# Mutating a minibinder against a bacterial TolC family protein

The target is a bacterial TolC family protein: LGYERSKLNKINAEITKQQTDINLQQNIYQSYTNAKAALLRFNASNKSVEASQKAYDFAAKRYEAGLSNTLDLITNQNNLLRTKLDRLNNQFDYIFRIKLLEFYKGQGIKL

The starting binder is: DSDLSSDSVLESIDEVGEAKEKKGDKAEKEKLKKLFKEMDKVAKSGKGSPQAIISYYKKLKKELNKILAQ

All structures and binding effects described here are computed predictions, not measurements.

## Helices 1 and 2 along the target

Step 1. With A43M in place, the binder is predicted to underperform the starting sequence, which remains the working design. Methionine rests against target K99 just as alanine does, while binder S6 and S8 lose hydrogen bonds and binder M39 leaves target F96. The longer side chain probably nudges the binder out of position.

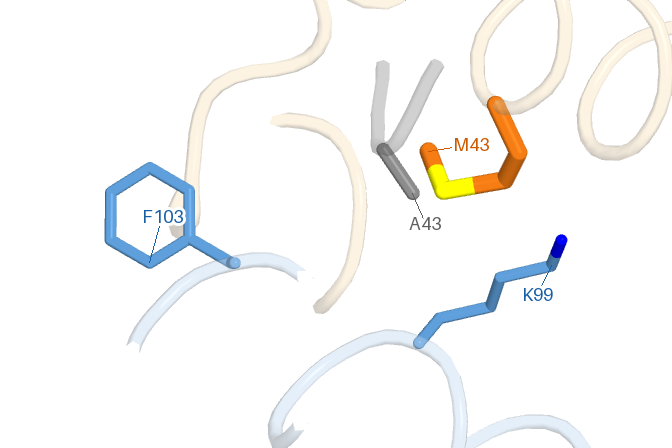
A43M beside target K99 and F103, with the old side chain in gray, the new one in orange and target residues in blue. Dashes in these pictures mark polar contacts in a single prediction; the text follows the consensus of the predictions, so the two can differ.

Step 2. Once L4G/A19M/K44D/K47L is introduced, the predicted interaction is strengthened, and this becomes the working design. Binder M19 covers target L80, L81 and K84, where alanine only grazed L81. Binder D44 forms a salt bridge with target K99, despite the nearby negative charge of target E102. These gains plausibly outweigh the packing that L4G surrenders on target L39, F42 and Y94, though no mutation is tested alone.

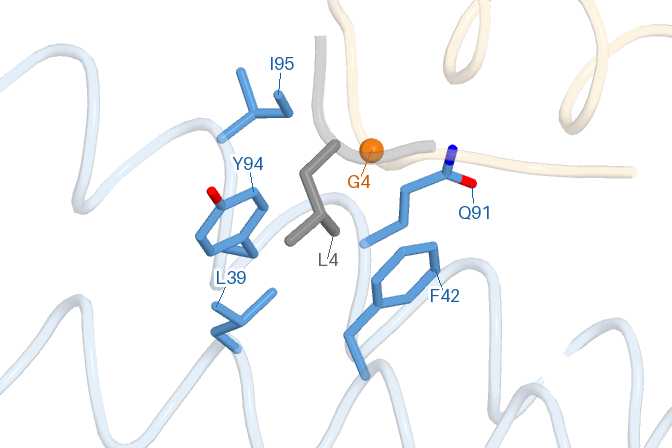
L4G with target L39, F42, Q91, Y94 and I95.

Step 3. Swap in S5F/V16Y/F36I/P50M and the modelled binder ends up far weaker, with no reliable placement on the target. In the working design, V16 lies against target K84 and L85, F36 against target I95, and P50 against target F103 and Y104. Reshaping these side chains together may spoil the fit along all three helices.

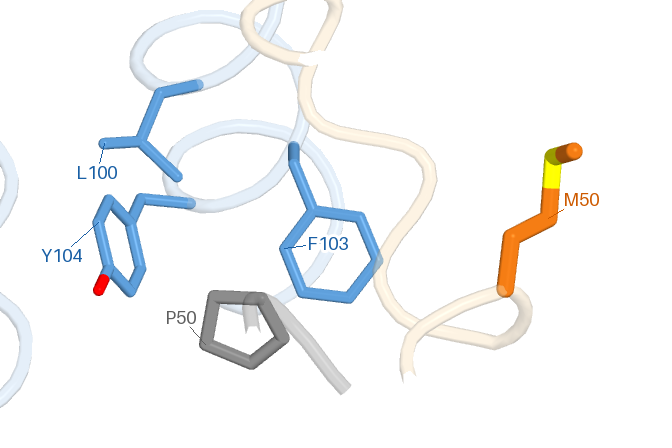
P50M near target L100, F103 and Y104, with the variant overlaid on the earlier design's pose.

Step 4. The E15Y/V16A/D40E/L60M variant, built from the working design, is predicted to be much the weaker binder. Its bound position is uncertain. Tyrosine cannot replace the salt bridges from binder E15 to target K84 and R87, and alanine offers target L85 less surface than binder V16 does. Either loss could contribute.

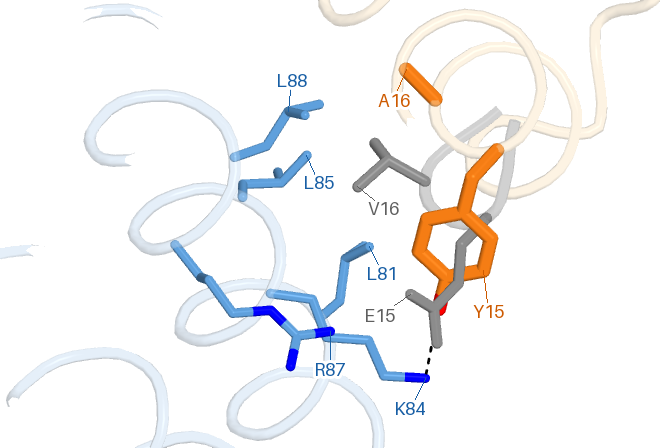
E15Y and V16A with target L81, K84, L85, R87 and L88.

## Helix 3 and the loop before it

Step 5. Here the binder carries P50A, and is predicted to fall far short of the working design, with no dependable binding geometry. Binder P50 sits at the start of helix 3, against target F103 and Y104. In this particular sequence, its rigid ring may help set the helix against those aromatic side chains.

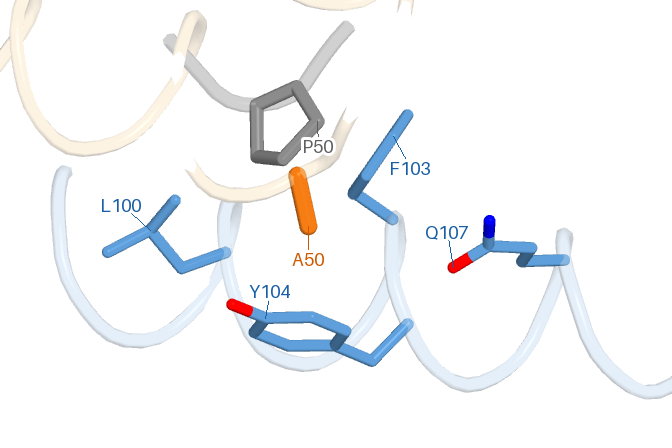
P50A with target L100, F103, Y104 and Q107.

Step 6. The expected effect of L47M/P50V/I54N/Y57W on affinity is strongly detrimental, and no clear complex emerges. Binder I54 and Y57 normally share target F96, and Y57 also hydrogen-bonds to target D93. Asparagine brings a polar group to that nonpolar contact, while tryptophan lacks tyrosine's hydroxyl. The simultaneous loss of proline clouds their individual roles.

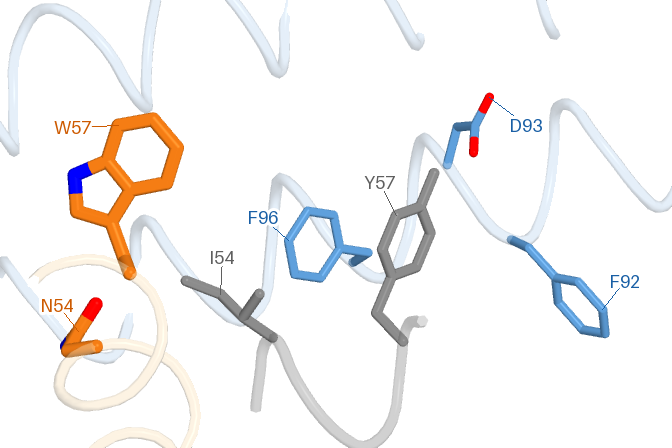
Y57W and I54N near target F92, D93 and F96, overlaid on the earlier design's pose.

Step 7. With M19A/P50A/Q51E/I54T in place, the binder is computed to underperform the working design by a wide margin, and cannot be placed with confidence. M19A removes the side chain spanning target L80, L81 and K84, and I54T offers target F96 a smaller, more polar partner. However, P50A alone already causes a large drop in this background.

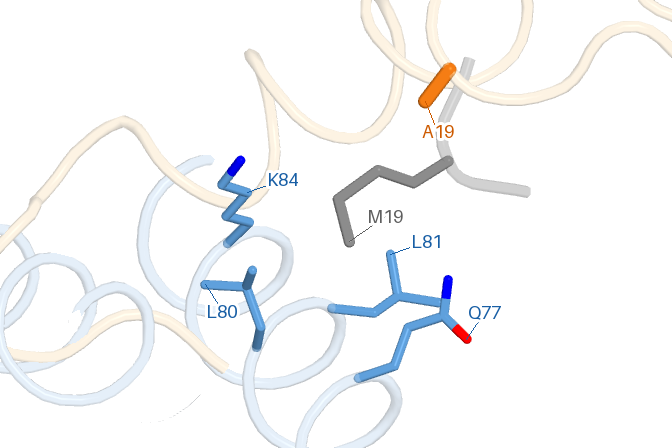
M19A near target Q77, L80, L81 and K84, overlaid on the earlier design's pose.

Step 8. Once V9I/K23R/S49T/P50M is introduced, the predicted interaction is severely undermined. In the working design, V9 nestles against target Q91, F92 and I95, and K23 hydrogen-bonds to target N78. The new contacts are too uncertain to read. The first three mutations are chemically mild, which makes the proline replacement a reasonable suspect.

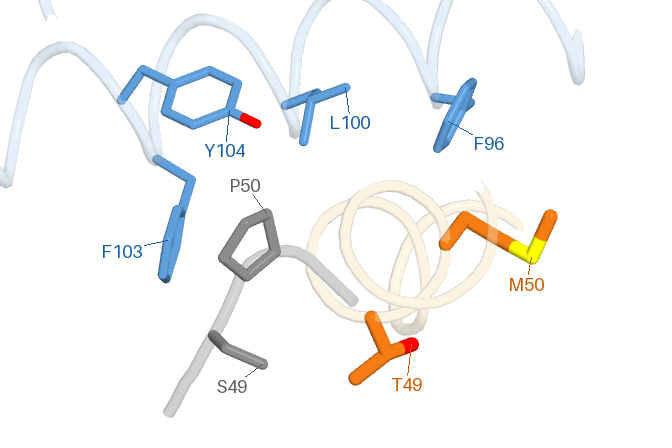
P50M and S49T near target F96, L100, F103 and Y104, overlaid on the earlier design's pose.

Step 9. Swap in L68A and predicted binding ends up about level with the working design, which is kept. Leucine at this end of helix 3 leans on target L85, whereas alanine hardly reaches it. The hydrogen bond from binder K23 to target N78 also disappears, so neither contact seems to contribute much.

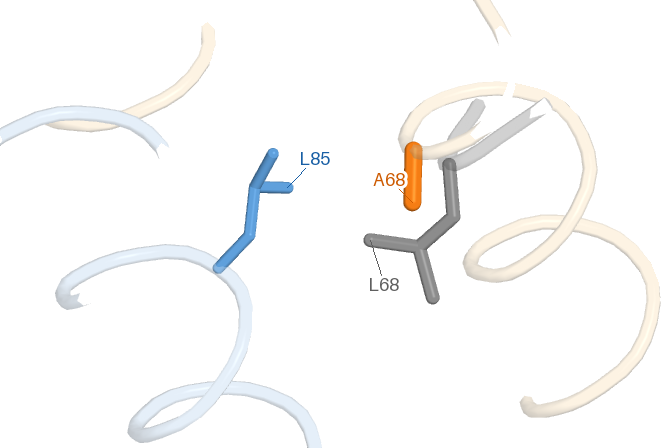
L68A beside target L85.

Step 10. Built from the working design, the G46F/S49W/I54Y/L60F variant is expected to be a far weaker binder. It finds no convincing position on the target. Binder G46 and S49 originally skim target F103, while binder I54 and L60 meet target F96 and F92, respectively. Aromatic rings at all these sites may crowd the interface or distort the loop.

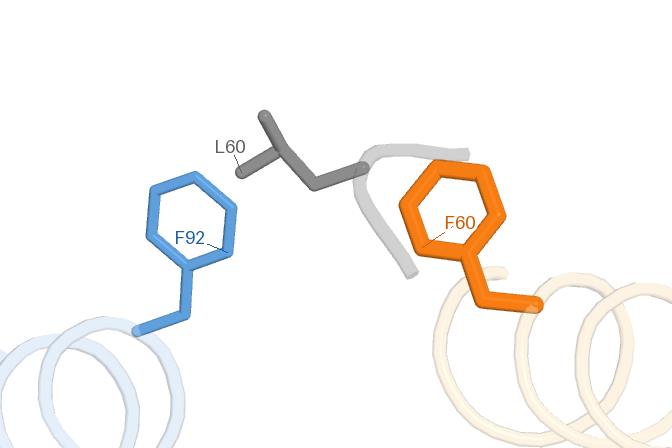
L60F beside target F92, overlaid on the earlier design's pose.

## The rim of the interface and its polar contacts

Step 11. This time the binder carries G4F/M19L/D40N/K61P, and its predicted binding falls far below the working design's. Binder F4 gains packing on target F42 and Y94, and binder L19 keeps methionine's partners. D40N, however, drops a salt bridge to target K99, and K61P removes polar links to target N89 and D93. A proline inside helix 3 may also disrupt the backbone, since it cannot donate a helical hydrogen bond.

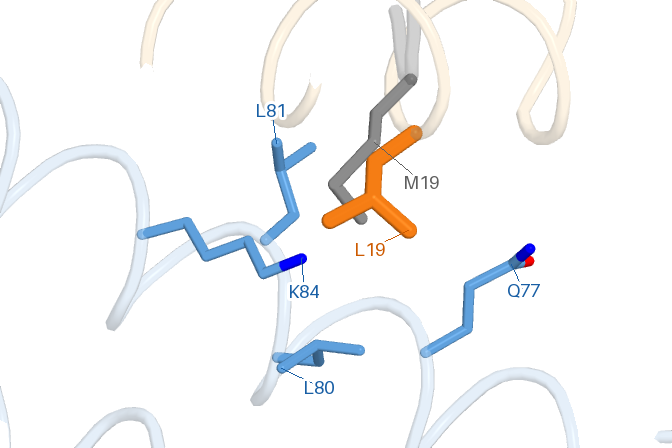
M19L with target Q77, L80, L81 and K84.

Step 12. The predicted effect of L47K on affinity is beneficial, so the original lysine returns to the working design. Both side chains only brush target F103, and although binder L68 gains contact with target N89, the contacts do not clearly explain the gain. Lysine may simply suit this loop better. The result suggests that K47L was a passenger in step 2.

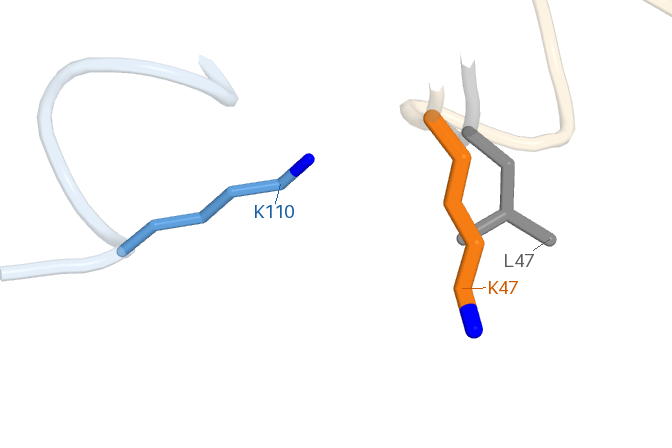
L47K beside target K110.

Step 13. With S2W/K23Y/M39S/G46Y in place, the binder is predicted to underperform the working design badly. Binder W2 spreads over target F42, Q91, Y94 and I95, and binder Y46 meets target E102 and F103. Yet hydrogen bonds to target N78 and K110 vanish, and binder positions 39 and 60 both lose target F92. Extra surface at the edges apparently cannot make up for such losses.

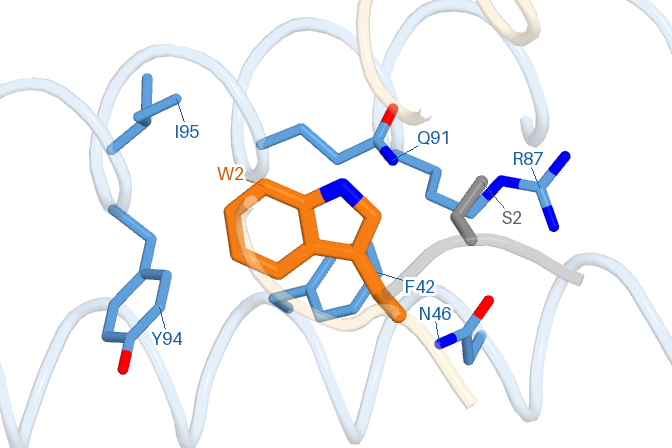
S2W with target F42, N46, R87, Q91, Y94 and I95.

Step 14. Once V9A/D40V/P50A/L68A is introduced, the modelled interaction is strengthened, and all four mutations enter the working design. The contacts offer little explanation: binder A9 keeps target Q91 but loses I95, binder A68 keeps target L85 but loses N89, and salt bridges from binder positions 40 and 61 disappear.

Binder A50 now holds target F103 and Y104 as proline did. The mutation that was so costly in step 5 is therefore tolerated alongside K47 and these other changes, showing how much a result can depend on the surrounding sequence.

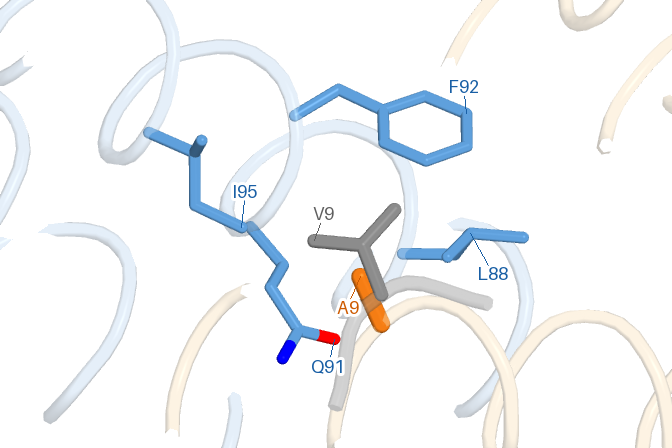
V9A with target L88, Q91, F92 and I95.

## Around the target's F92, F96 and F103

Step 15. Swap in I13L/F36L/A43Y/L64F and the binder ends up far weaker in the prediction. Binder Y43 reaches target E102 and F103, and binder F64 adds target L85. But both new leucines lose contact with target F92, and the backbone bond from binder G46 to target K110 breaks. As in step 13, looser packing around F92 may matter, even though binder A9 now touches it.

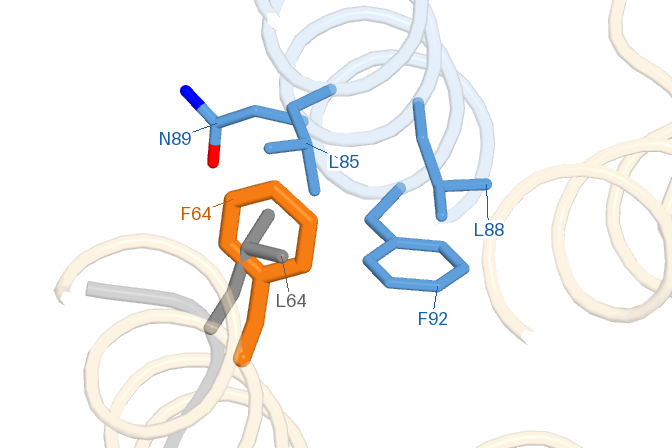
L64F with target L85, L88, N89 and F92.

Step 16. The A9G/I53T/Y57H/N65D variant of the working design is computed to be much the weaker binder, with no trustworthy bound arrangement. Binder I53 normally bridges target F96 and F103, while binder Y57 covers target F92 and F96 and hydrogen-bonds to D93. Smaller, more polar replacements probably suit this aromatic surface poorly, and glycine may loosen helix 1.

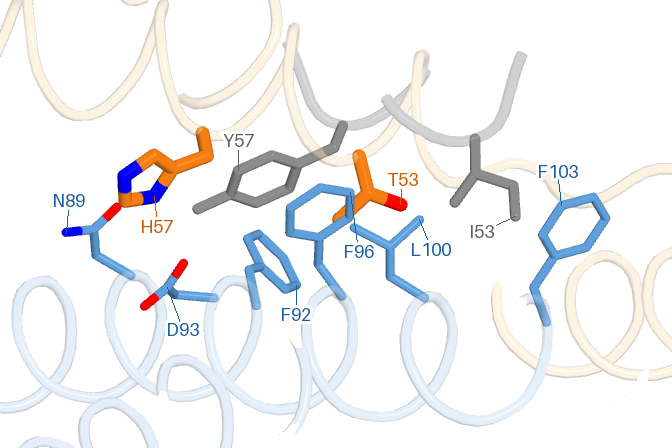
Y57H and I53T near target N89, F92, D93, F96, L100 and F103, overlaid on the earlier design's pose.

Step 17. Here the binder carries M19R/G46R/K47E/Y57V, and is predicted to trail the working design by a long way. Its placement is unresolved. Valine cannot reproduce the ring packing of binder Y57 or its bond to target D93, and M19R would bring a charge to target L80 and L81. The loop mutations could also disturb the backbone link to target K110.

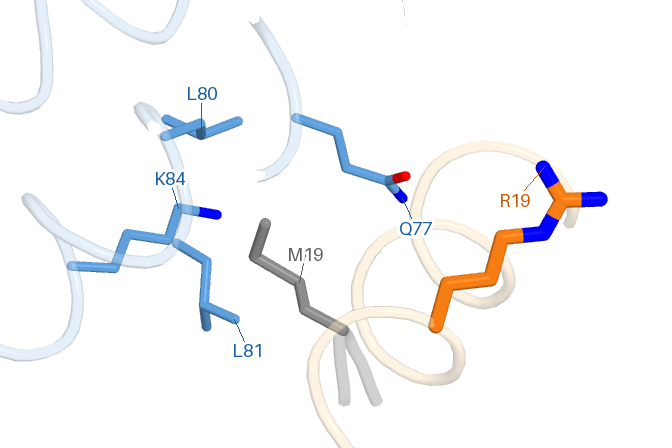
M19R near target Q77, L80, L81 and K84, overlaid on the earlier design's pose.

## The interface as a whole

The best design overall comes from step 14. It carries L4G/V9A/A19M/D40V/K44D/P50A/L68A and is predicted to bind far better than the starting sequence, with a confidently modelled interface.

Its sequence is: DSDGSSDSALESIDEVGEMKEKKGDKAEKEKLKKLFKEMVKVADSGKGSAQAIISYYKKLKKELNKIAAQ

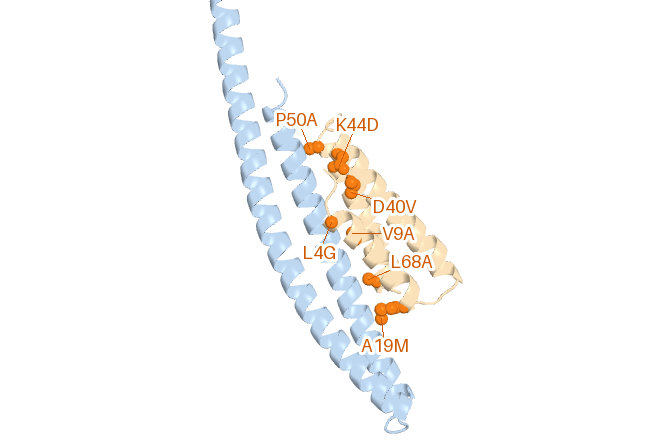
The final complex, with the target in pale blue, the binder in pale orange and side chains that differ from the start as orange spheres.

The predictions favor a closely fitted nonpolar face over the target's phenylalanines. Binder I13, L32, F36, L60 and L64 surround target F92, while binder M39, I53 and I54 cover target F96. Tyrosine at binder position 57 touches both rings and hydrogen-bonds to target D93. Every variant replacing it fares far worse, though always with other mutations present. Against target F103 and Y104, binder position 50 favors a compact residue: proline or, in a suitable background, alanine.

Around this center, the favored design has methionine at position 19 for target L80 and L81, serines at 8 and 12 for target Q91, and acidic residues facing positive charges, with E15 meeting target K84 and R87 and D44 meeting target K99. Single mutations support alanine over methionine at binder position 43 and lysine over leucine at 47, while alanine suffices at 68.

The predictions generally disfavor variants that add bulk at binder positions 43 and 46, put small polar residues against the target's aromatic rings, or place proline in the middle of helix 3. Above all, they favor preserving the fit around target F92 and F96 over collecting extra contacts at the rim.